# Minibinder substitutions against a winged helix DNA-binding protein from Clostridium botulinum

Target sequence: MESHIFLKDIAKGLNNISWDILSMLKANEKLSYGNIKDKLNISQNKVSKELARLEGALLIDSKRDEVDARVYVFTLTENGFKILDNK

Starting binder: QRLRELKAGAFDSEEEKRKFKEAMAKVLEEYGIDFEFEEDKDGGPPHYLSIKFKEPVEDEELLQKIRLSMYKILRAMD

Backbone model:
């Protein structure tokens, strides 16, 4: 579904926070919102805004945790892995 | 594969949130999708906004278009 041209256009719009989140999800497979926020040392609003941008860009998926549905967990998509590999 | 909700994240002001709601609603209405906005009080200030779909979005191509539309709208607010 996704093409290399699509990923190049998305990559142009990513900032340092975007790349940091993608890299930590590659290294850790799955992280909660709290895990990501704690690693970034930036405002809660900026983390929340960037996660929504990455999910919209088809680079990460989110879902509610199976044990505690109040918790959101994030994972890389196939495109998330590809965009990191082509950085 | 099936999208029941989409998290739009936090907004810096009620005006920013309103602008997102207006733009996103227009996109979803053009696709004929029934939805509601939901605010999560525990999502941080301003409140974390979600889009809840009345029926799960099952069309993969449509699902991707919705997510990409949200991305473009959010990025334009930067």
């Amino acid at each position: 579904m996704e093409s290399h041209i699509f990923l190049k256009d998305i990559a142009k719009g990513l900032n340092n926070i975007s790349w940091d989140i993608l890299s930590m999800l590659k290294a850790n497979e799955k992280l909660s919102y709290g895990n990501i926020k704690d690693k970034l040392n930036i405002s809660q609003n900026k983390v929340s805004k960037e996660l929504a941008r990455l999910e919209g860009a088809l680079l990460i998926d989110s879902k509610r945790d199976e044990v505690d549905a109040r918790v959101y967990v994030f994972t890389l998509t196939e495109n998330g892995f590809k965009i990191l590999d082509n950085k | 594969q099936r999208l029941r909700e989409l998290k739009a994240g936090a907004f810096d002001s009620e005006e920013e949130k309103r602008k997102f709601k207006e733009a996103m609603a227009k996109v979803l209405e053009e696709y004929g999708i029934d939805f509601e906005f939901e605010e999560d009080k525990d999502g941080g200030p301003p409140h974390y906004l979600s889009i809840k779909f009345k029926e799960p979005v099952e069309d993969e191509e449509l699902l991707q278009k919705i997510r990409l539309s949200m991305y473009k709208i959010l990025r334009a607010m930067d």

All structures and binding effects here were computed rather than measured, and they may be mistaken.

## The binder's first strand and second helix

The first design gave the binder glutamate in place of Ala8, valine in place of Ala10 and phenylalanine in place of Leu68. On the target, Ala8 had grazed Ala52, Ala10 had met Asn45 and Ser48, and Leu68 had packed against Phe6, Ala57 and Leu58. Predicted binding was greatly reduced. The binder shifted, losing backbone hydrogen bonds to target Ser48 and Gly56, perhaps because the larger side chains did not fit.

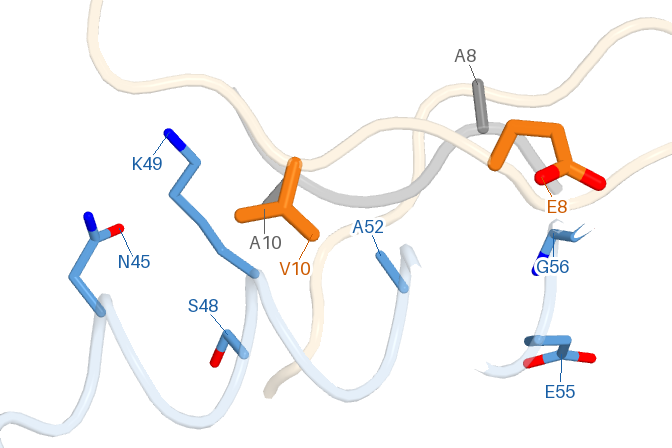
Val10 and Glu8 near target Ser48, Lys49 and Ala52, with the old binder overlaid; old side chains are gray, new ones orange and target residues blue. The close-ups each come from a single predicted structure, whose polar contacts are dashed; the text follows the consensus of the predictions, so the two can differ.

Next came arginine in place of Glu16, glutamate in place of Leu68 and leucine in place of Tyr71. Glu16 had paired with target Lys49, and the other two had covered the surface around target Ala57. The modelled interface deteriorated sharply, and no reliable pose emerged. Reversing a paired charge and putting an acid on a nonpolar patch were both plausible causes.

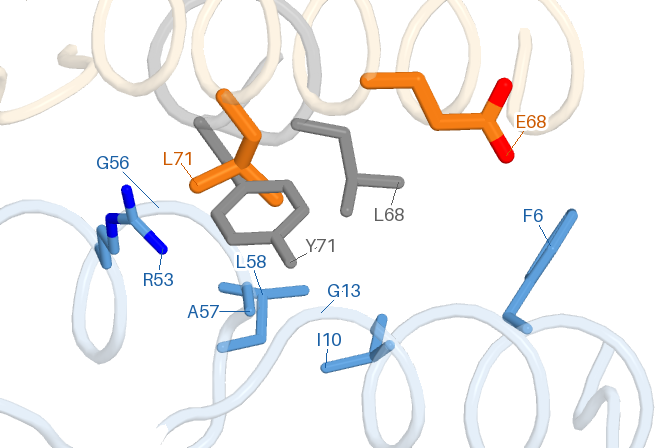
Leu71 and Glu68 with target Phe6, Ile10 and Ala57.

## The binder's strands and the loop at position 44

Another design had proline in place of Lys7, tyrosine in place of Gly44 and valine in place of Ser50. Only Lys7 had made steady contact, lying on target Tyr72 near the like-charged Arg64. Predicted binding improved, and this became the incumbent. Pro7 packed on target Glu55 and Tyr72, Tyr44 made backbone hydrogen bonds to target Arg70 and Tyr72, and Val50 made only marginal contact. Binder Asp40 gained a salt bridge to target Arg64. Less repulsion and a better anchored loop may both have helped.

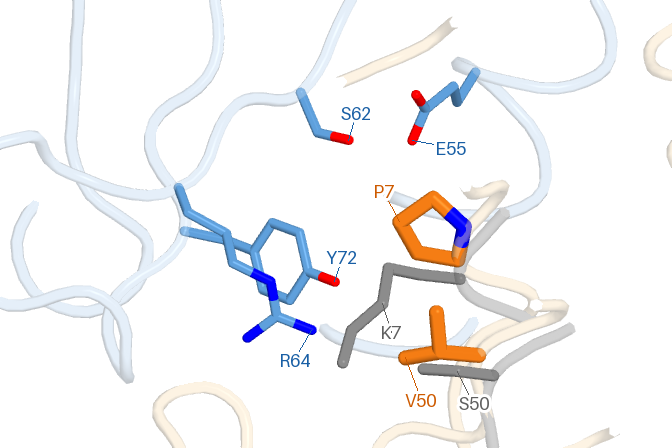
Pro7 and Val50 near target Glu55, Arg64 and Tyr72.

The incumbent then received glycine in place of Tyr44, isoleucine in place of Tyr48 and leucine in place of Tyr71. These tyrosines had touched the target around Arg70, Ser48 and Ala57, respectively. The modelled interaction got weaker. Positions 44 and 48 largely lost contact and the pose moved, suggesting that too much packing had gone.

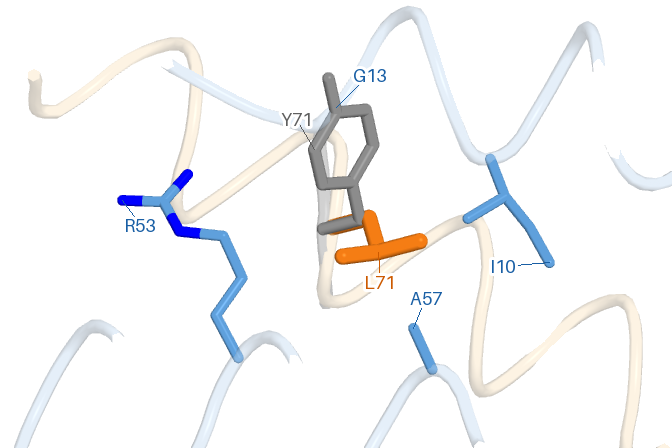
Leu71 near target Ile10, Arg53 and Ala57, with the old binder overlaid.

Leucine in place of Ala8, tryptophan in place of Asp40 and phenylalanine in place of Tyr48 followed. The originals had brushed target Ala52, paired with target Arg64, and packed on target Ser48 and Tyr72, in that order. The combination was computed to be highly unfavorable. Trp40 reached target Arg70 and Tyr72, apparently a poor exchange for a salt bridge, and Phe48 held only the Tyr72 contact.

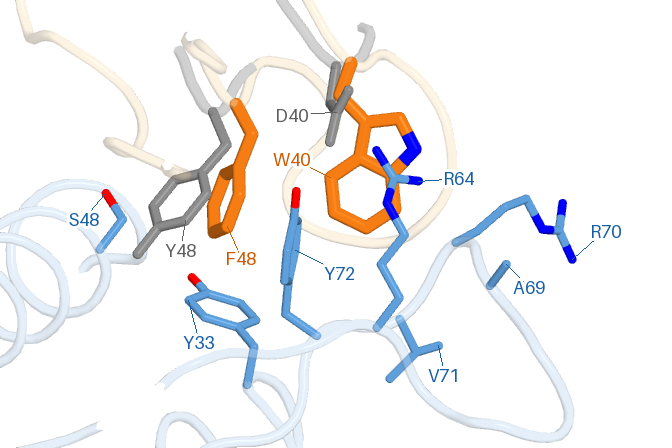
Trp40 and Phe48 near target Arg64, Arg70 and Tyr72.

A further design carried glutamine in place of Glu5, lysine in place of Tyr44 and lysine in place of Leu74. On the target, Glu5 had bonded to Arg64 and Tyr72, Tyr44 had lain along Arg70, and Leu74 had covered Ala52 and Arg53. This was expected to reduce affinity severely. No dependable pose was found, possibly because positive charge was added opposite the target's arginines.

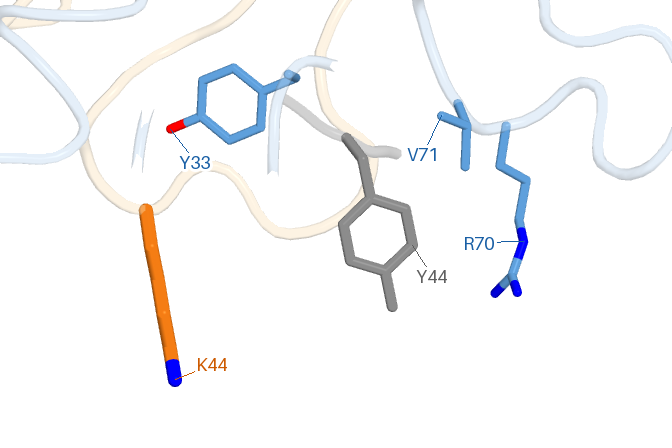
Lys44 overlaid on the incumbent's pose, near target Tyr33, Arg70 and Val71.

## Along the target helix bearing Lys49 and Ala52

Threonine in place of Asp12 was combined with glutamine in place of Tyr71. Asp12 had bonded to target Asn45 and Lys49, while Tyr71 had spanned target Ile10, Arg53, Gly56 and Ala57. Predicted binding fell steeply. Thr12 merely packed on target Asn45, and Gln71 kept only Gly56 and Ala57, so lost polar bonds and lost ring packing probably both mattered.

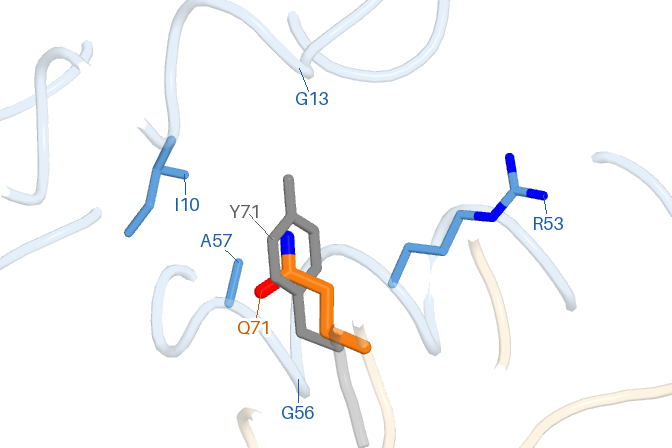
Gln71 near target Ile10, Arg53, Gly56 and Ala57.

The next design used aspartate in place of Glu5, methionine in place of Ala8 and valine in place of Leu68. The old residues had paired with target Arg64, skimmed target Ala52 and sat among target Phe6, Ala57 and Leu58. The modelled interaction became much weaker. Asp5 made no steady contact, Met8 added nothing and Val68 kept only target Phe6; both shortened side chains seemed to lack the reach.

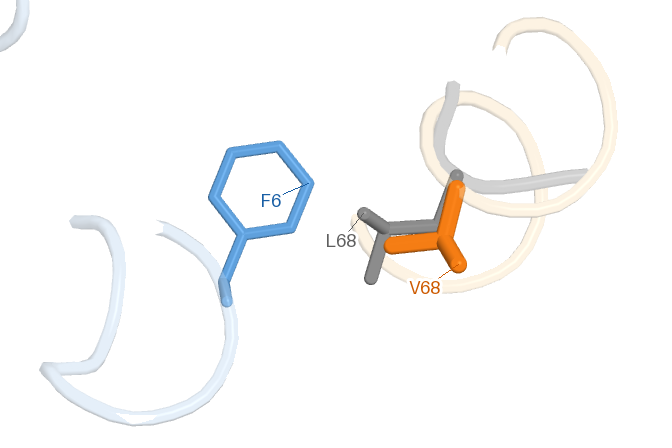
Val68 beside target Phe6, with the old binder overlaid.

Phenylalanine in place of Asp12 and glycine in place of Leu74 altered the partners of target Asn45 and Lys49, and of Ala52 and Arg53. The pair was computed to be strongly unfavorable. Phe12 packed on target Asn45, Ser48 and Lys49, but the pose shifted. Gly74 offered only a backbone bond to target Arg53, and glycine may also have loosened the binder's helix.

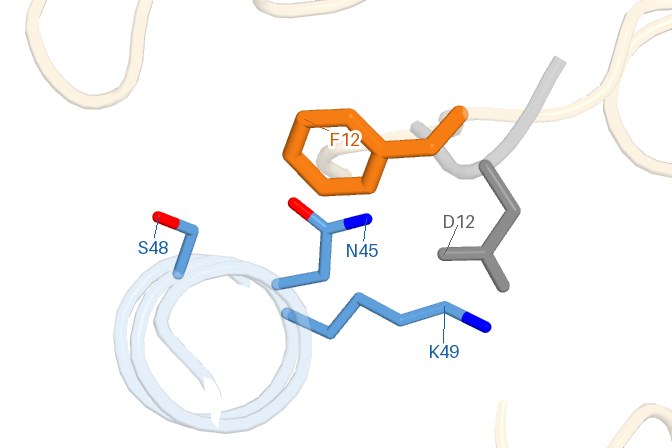
Phe12 against target Asn45, Ser48 and Lys49.

Valine in place of Pro7 came with valine in place of Ala8. The proline had rested on target Glu55 and Tyr72, and the alanine had just reached target Ala52. Predicted binding dropped markedly. Val7 kept the Tyr72 contact but not Glu55. So small a change hardly explained the result, though proline's hold on the backbone may have counted.

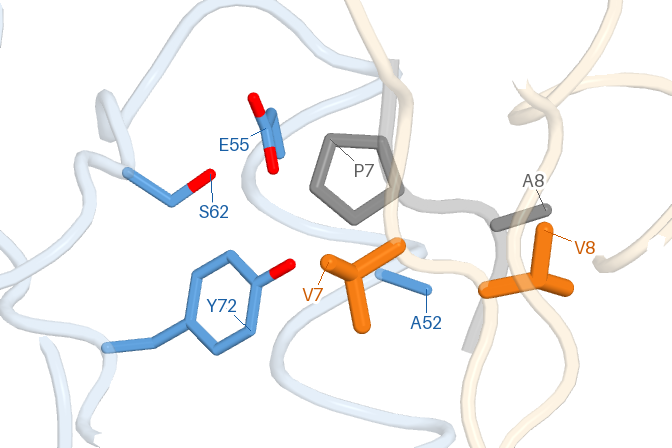
Val7 and Val8 near target Ala52, Glu55 and Tyr72.

## Around target Tyr72 and Ala57

Then came valine in place of Phe11, tryptophan in place of Tyr44 and leucine in place of Tyr71. On the target, Phe11 had grazed Asn45 and Lys49, Tyr44 had bonded to Arg70 and Tyr72, and Tyr71 had stretched from Ile10 to Arg53. The modelled interface deteriorated badly. Trp44 settled among target Tyr33, Leu51 and Phe74 in a shifted pose, while Val11 lost contact and Leu71 held only target Ile10. The new packing apparently could not repay the losses.

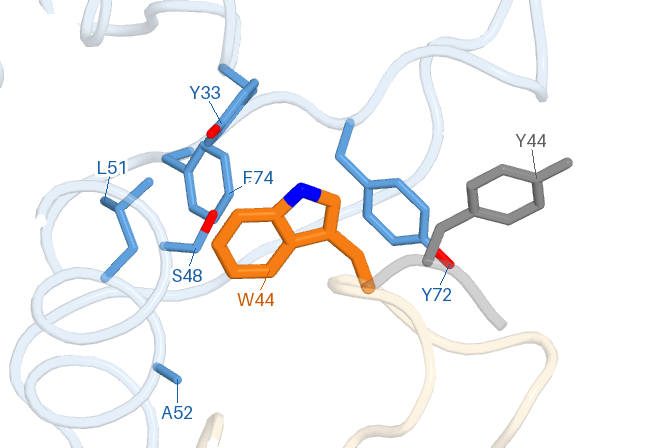
Trp44 among target Tyr33, Leu51, Tyr72 and Phe74, with the old binder overlaid.

Isoleucine in place of Pro7 and glycine in place of Tyr44 changed two residues that had touched target Tyr72. They were expected to reduce affinity. Ile7 stayed on that ring, but Gly44 made no steady contact, consistent with a flexible loop coming loose.

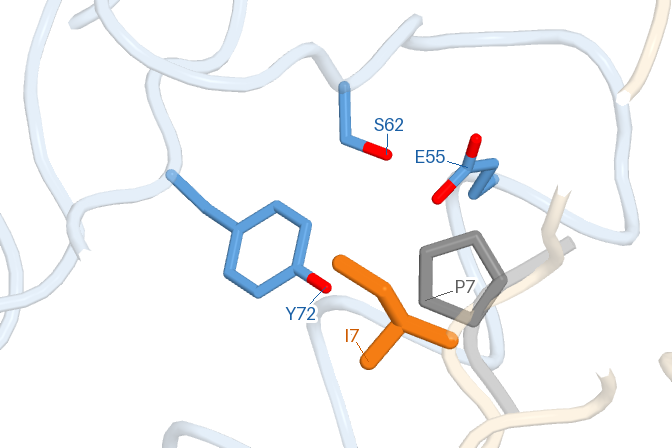
Ile7 near target Glu55, Ser62 and Tyr72.

Another design took threonine in place of Ala10, asparagine in place of Arg67 and serine in place of Tyr71. Ala10 had lain lightly by target Ser48, Arg67 had bonded to target Asp61 and the backbone of Glu55 and Ile60, and Tyr71 had covered target Ala57. Predicted binding was far poorer. Thr10 hydrogen-bonded to target Ser48, but Asn67 lost the arginine's polar network and Ser71 scarcely made contact, probably because both were too short.

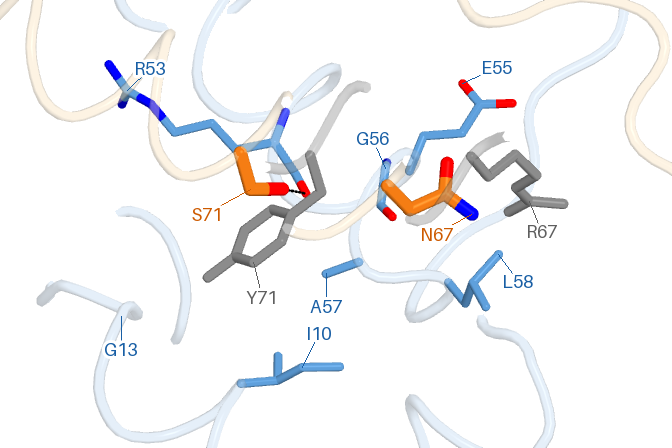
Asn67 and Ser71 near target Arg53, Glu55, Gly56 and Leu58.

Leucine in place of Phe11 and asparagine in place of Tyr71 replaced a light contact with target Lys49 and a broad one around target Ala57. The modelled interaction weakened greatly. Leu11 packed on target Lys49, but Asn71 lost target Ile10 and Arg53, again suggesting that this flat patch suited a ring.

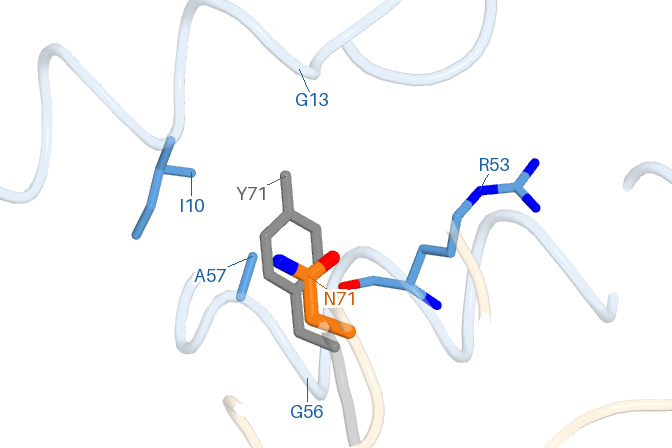
Asn71 near target Ile10, Arg53, Gly56 and Ala57.

## Around target Ser48 and Tyr33

Proline in place of Gly9 was paired with glutamine in place of Tyr48. Gly9 had skimmed target Ser48 and Ala52, and Tyr48 had packed on target Ser48 and Tyr72. This design was expected to enhance affinity and became the incumbent. Pro9 packed on target Lys49 and Ala52, Gln48 stayed on target Tyr72, and binder Tyr44 now lay on target Tyr33 and Gly34. Proline may have added both contact and rigidity, though neither substitution was tested alone.

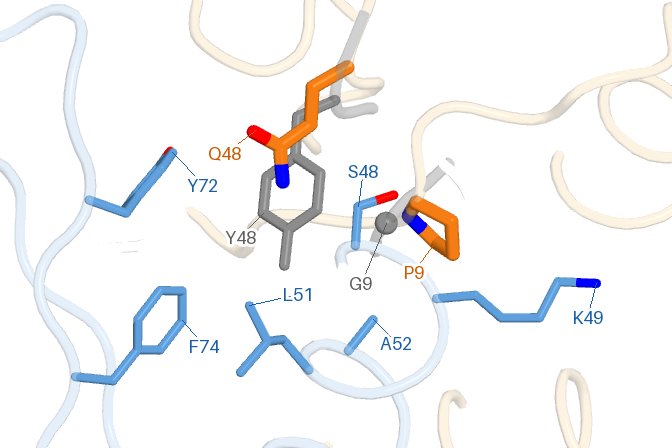
Gln48 and Pro9 near target Ser48, Lys49, Ala52 and Tyr72.

The new incumbent received glutamate in place of Asp42, alanine in place of Gln48 and tyrosine in place of Leu68. The originals had brushed target Arg70, touched target Tyr72, and packed on target Phe6 and Leu58. The computed effect was very unfavorable. Glu42 packed on target Arg70, but Ala48 lost contact. Tyr68 exchanged target Leu58 for Ile10, perhaps displacing binder Tyr71, which lost that partner.

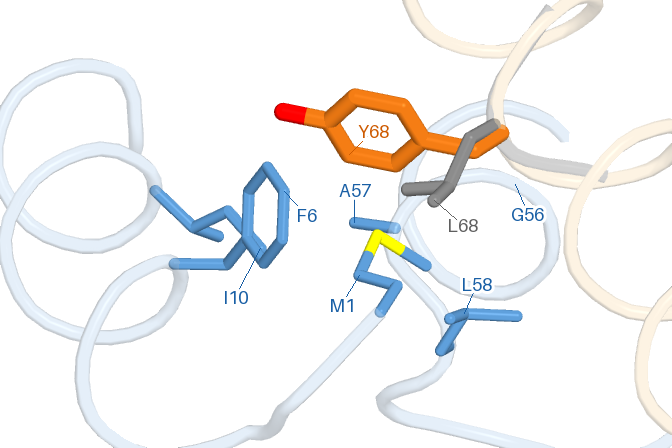
Tyr68 near target Phe6, Ile10 and Leu58.

Aspartate in place of Tyr44 and valine in place of Pro45 changed residues lying on target Tyr33 and, respectively, Gly34 or Gln44 and Ser48. Predicted binding was essentially unchanged, and the incumbent stayed. Both new residues still touched target Tyr33, suggesting that position 44 did not require a ring.

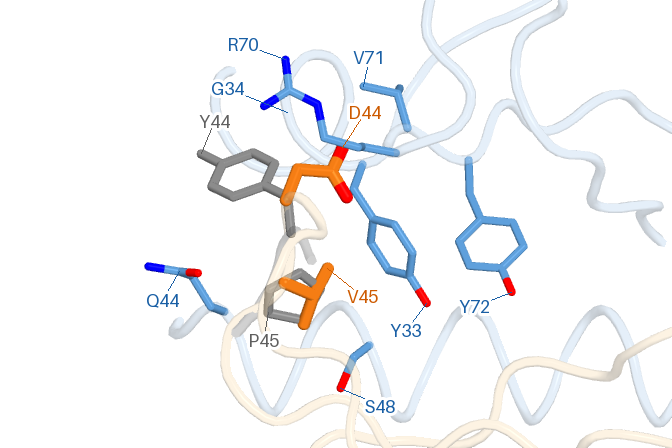
Asp44 and Val45 near target Tyr33 and Val71.

Tyrosine in place of Pro7, leucine in place of Ala8 and tryptophan in place of Gly43 came next. Pro7 had packed on target Tyr72, while the others had only grazed target Ala52 and Arg70. The modelled interface deteriorated. Tyr7 hydrogen-bonded to target Tyr72 and Trp43 met target Gln44, but Leu8 lost contact. The added bulk probably caused the accompanying shift, which broke binder Glu5's bonds.

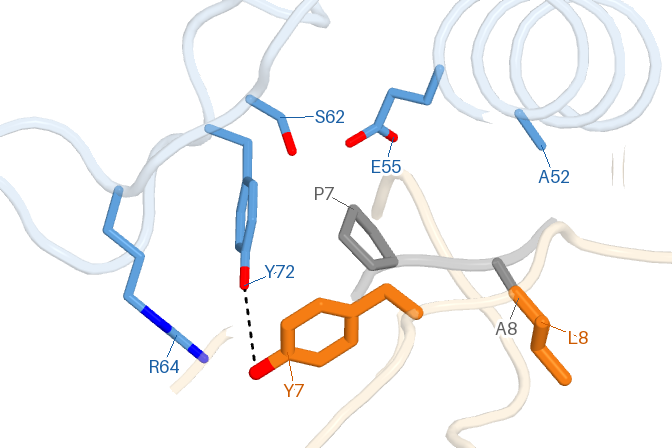
Tyr7 and Leu8 near target Ala52, Arg64 and Tyr72.

A design with leucine in place of Pro9, methionine in place of Ala10 and isoleucine in place of Pro45 followed. On the target, Pro9 had covered Lys49 and Ala52, Ala10 had bonded to Ser48, and Pro45 had touched Tyr33, Gln44 and Ser48. Predicted binding was sharply reduced. Leu9 kept proline's partners, while Met10 took over those of position 45, possibly crowding the loop out: Ile45 lost contact, and binder Asp40 lost target Arg64.

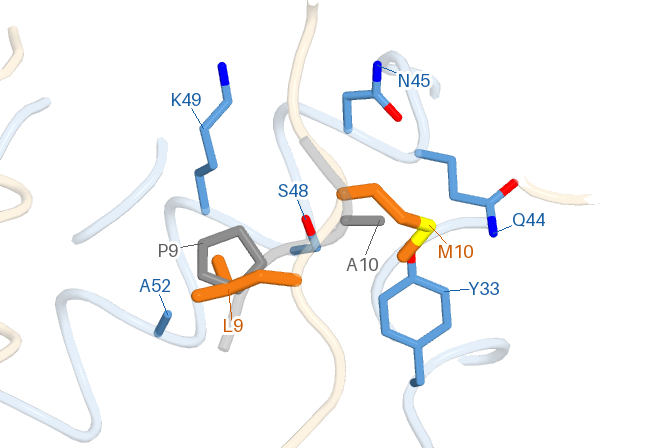
Met10 and Leu9 near target Tyr33, Ser48, Lys49 and Ala52.

## What this target wants from a binder

The best design carried Pro7, Pro9, Tyr44, Gln48 and Val50, with a confidently modelled interface and predicted binding far better than at the start.

Final binder: QRLRELPAPAFDSEEEKRKFKEAMAKVLEEYGIDFEFEEDKDGYPPHQLVIKFKEPVEDEELLQKIRLSMYKILRAMD

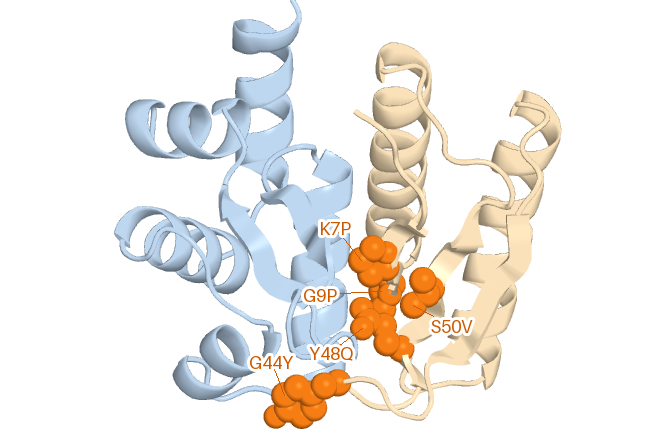
The final complex, with the target pale blue, the binder pale orange and the substituted side chains as orange spheres.

The predictions favored keeping the binder's second helix intact: Leu68 on target Phe6 and Leu58, the Tyr71 ring across target Ile10, Arg53, Gly56 and Ala57, Leu74 on target Ala52 and Arg53, and the long Arg67 reaching target Glu55 and Asp61. They also favored acids opposite the target's basic residues, with Glu5 and Asp40 at Arg64 and Glu16 at Lys49.

Along the first strand and its loop, the preferred binder residues were compact: prolines at 7 and 9, alanines at 8 and 10. Gln48 suited target Tyr72, and the loop at 44 and 45 tolerated some variation while it stayed on target Tyr33.

The predictions disfavored bulk at 8 and 10, glycine at 44, positive charge facing the target's arginines and lysines, and every replacement tried for Leu68 or Tyr71. Since substitutions always came in groups, these preferences remained inferences about individual positions.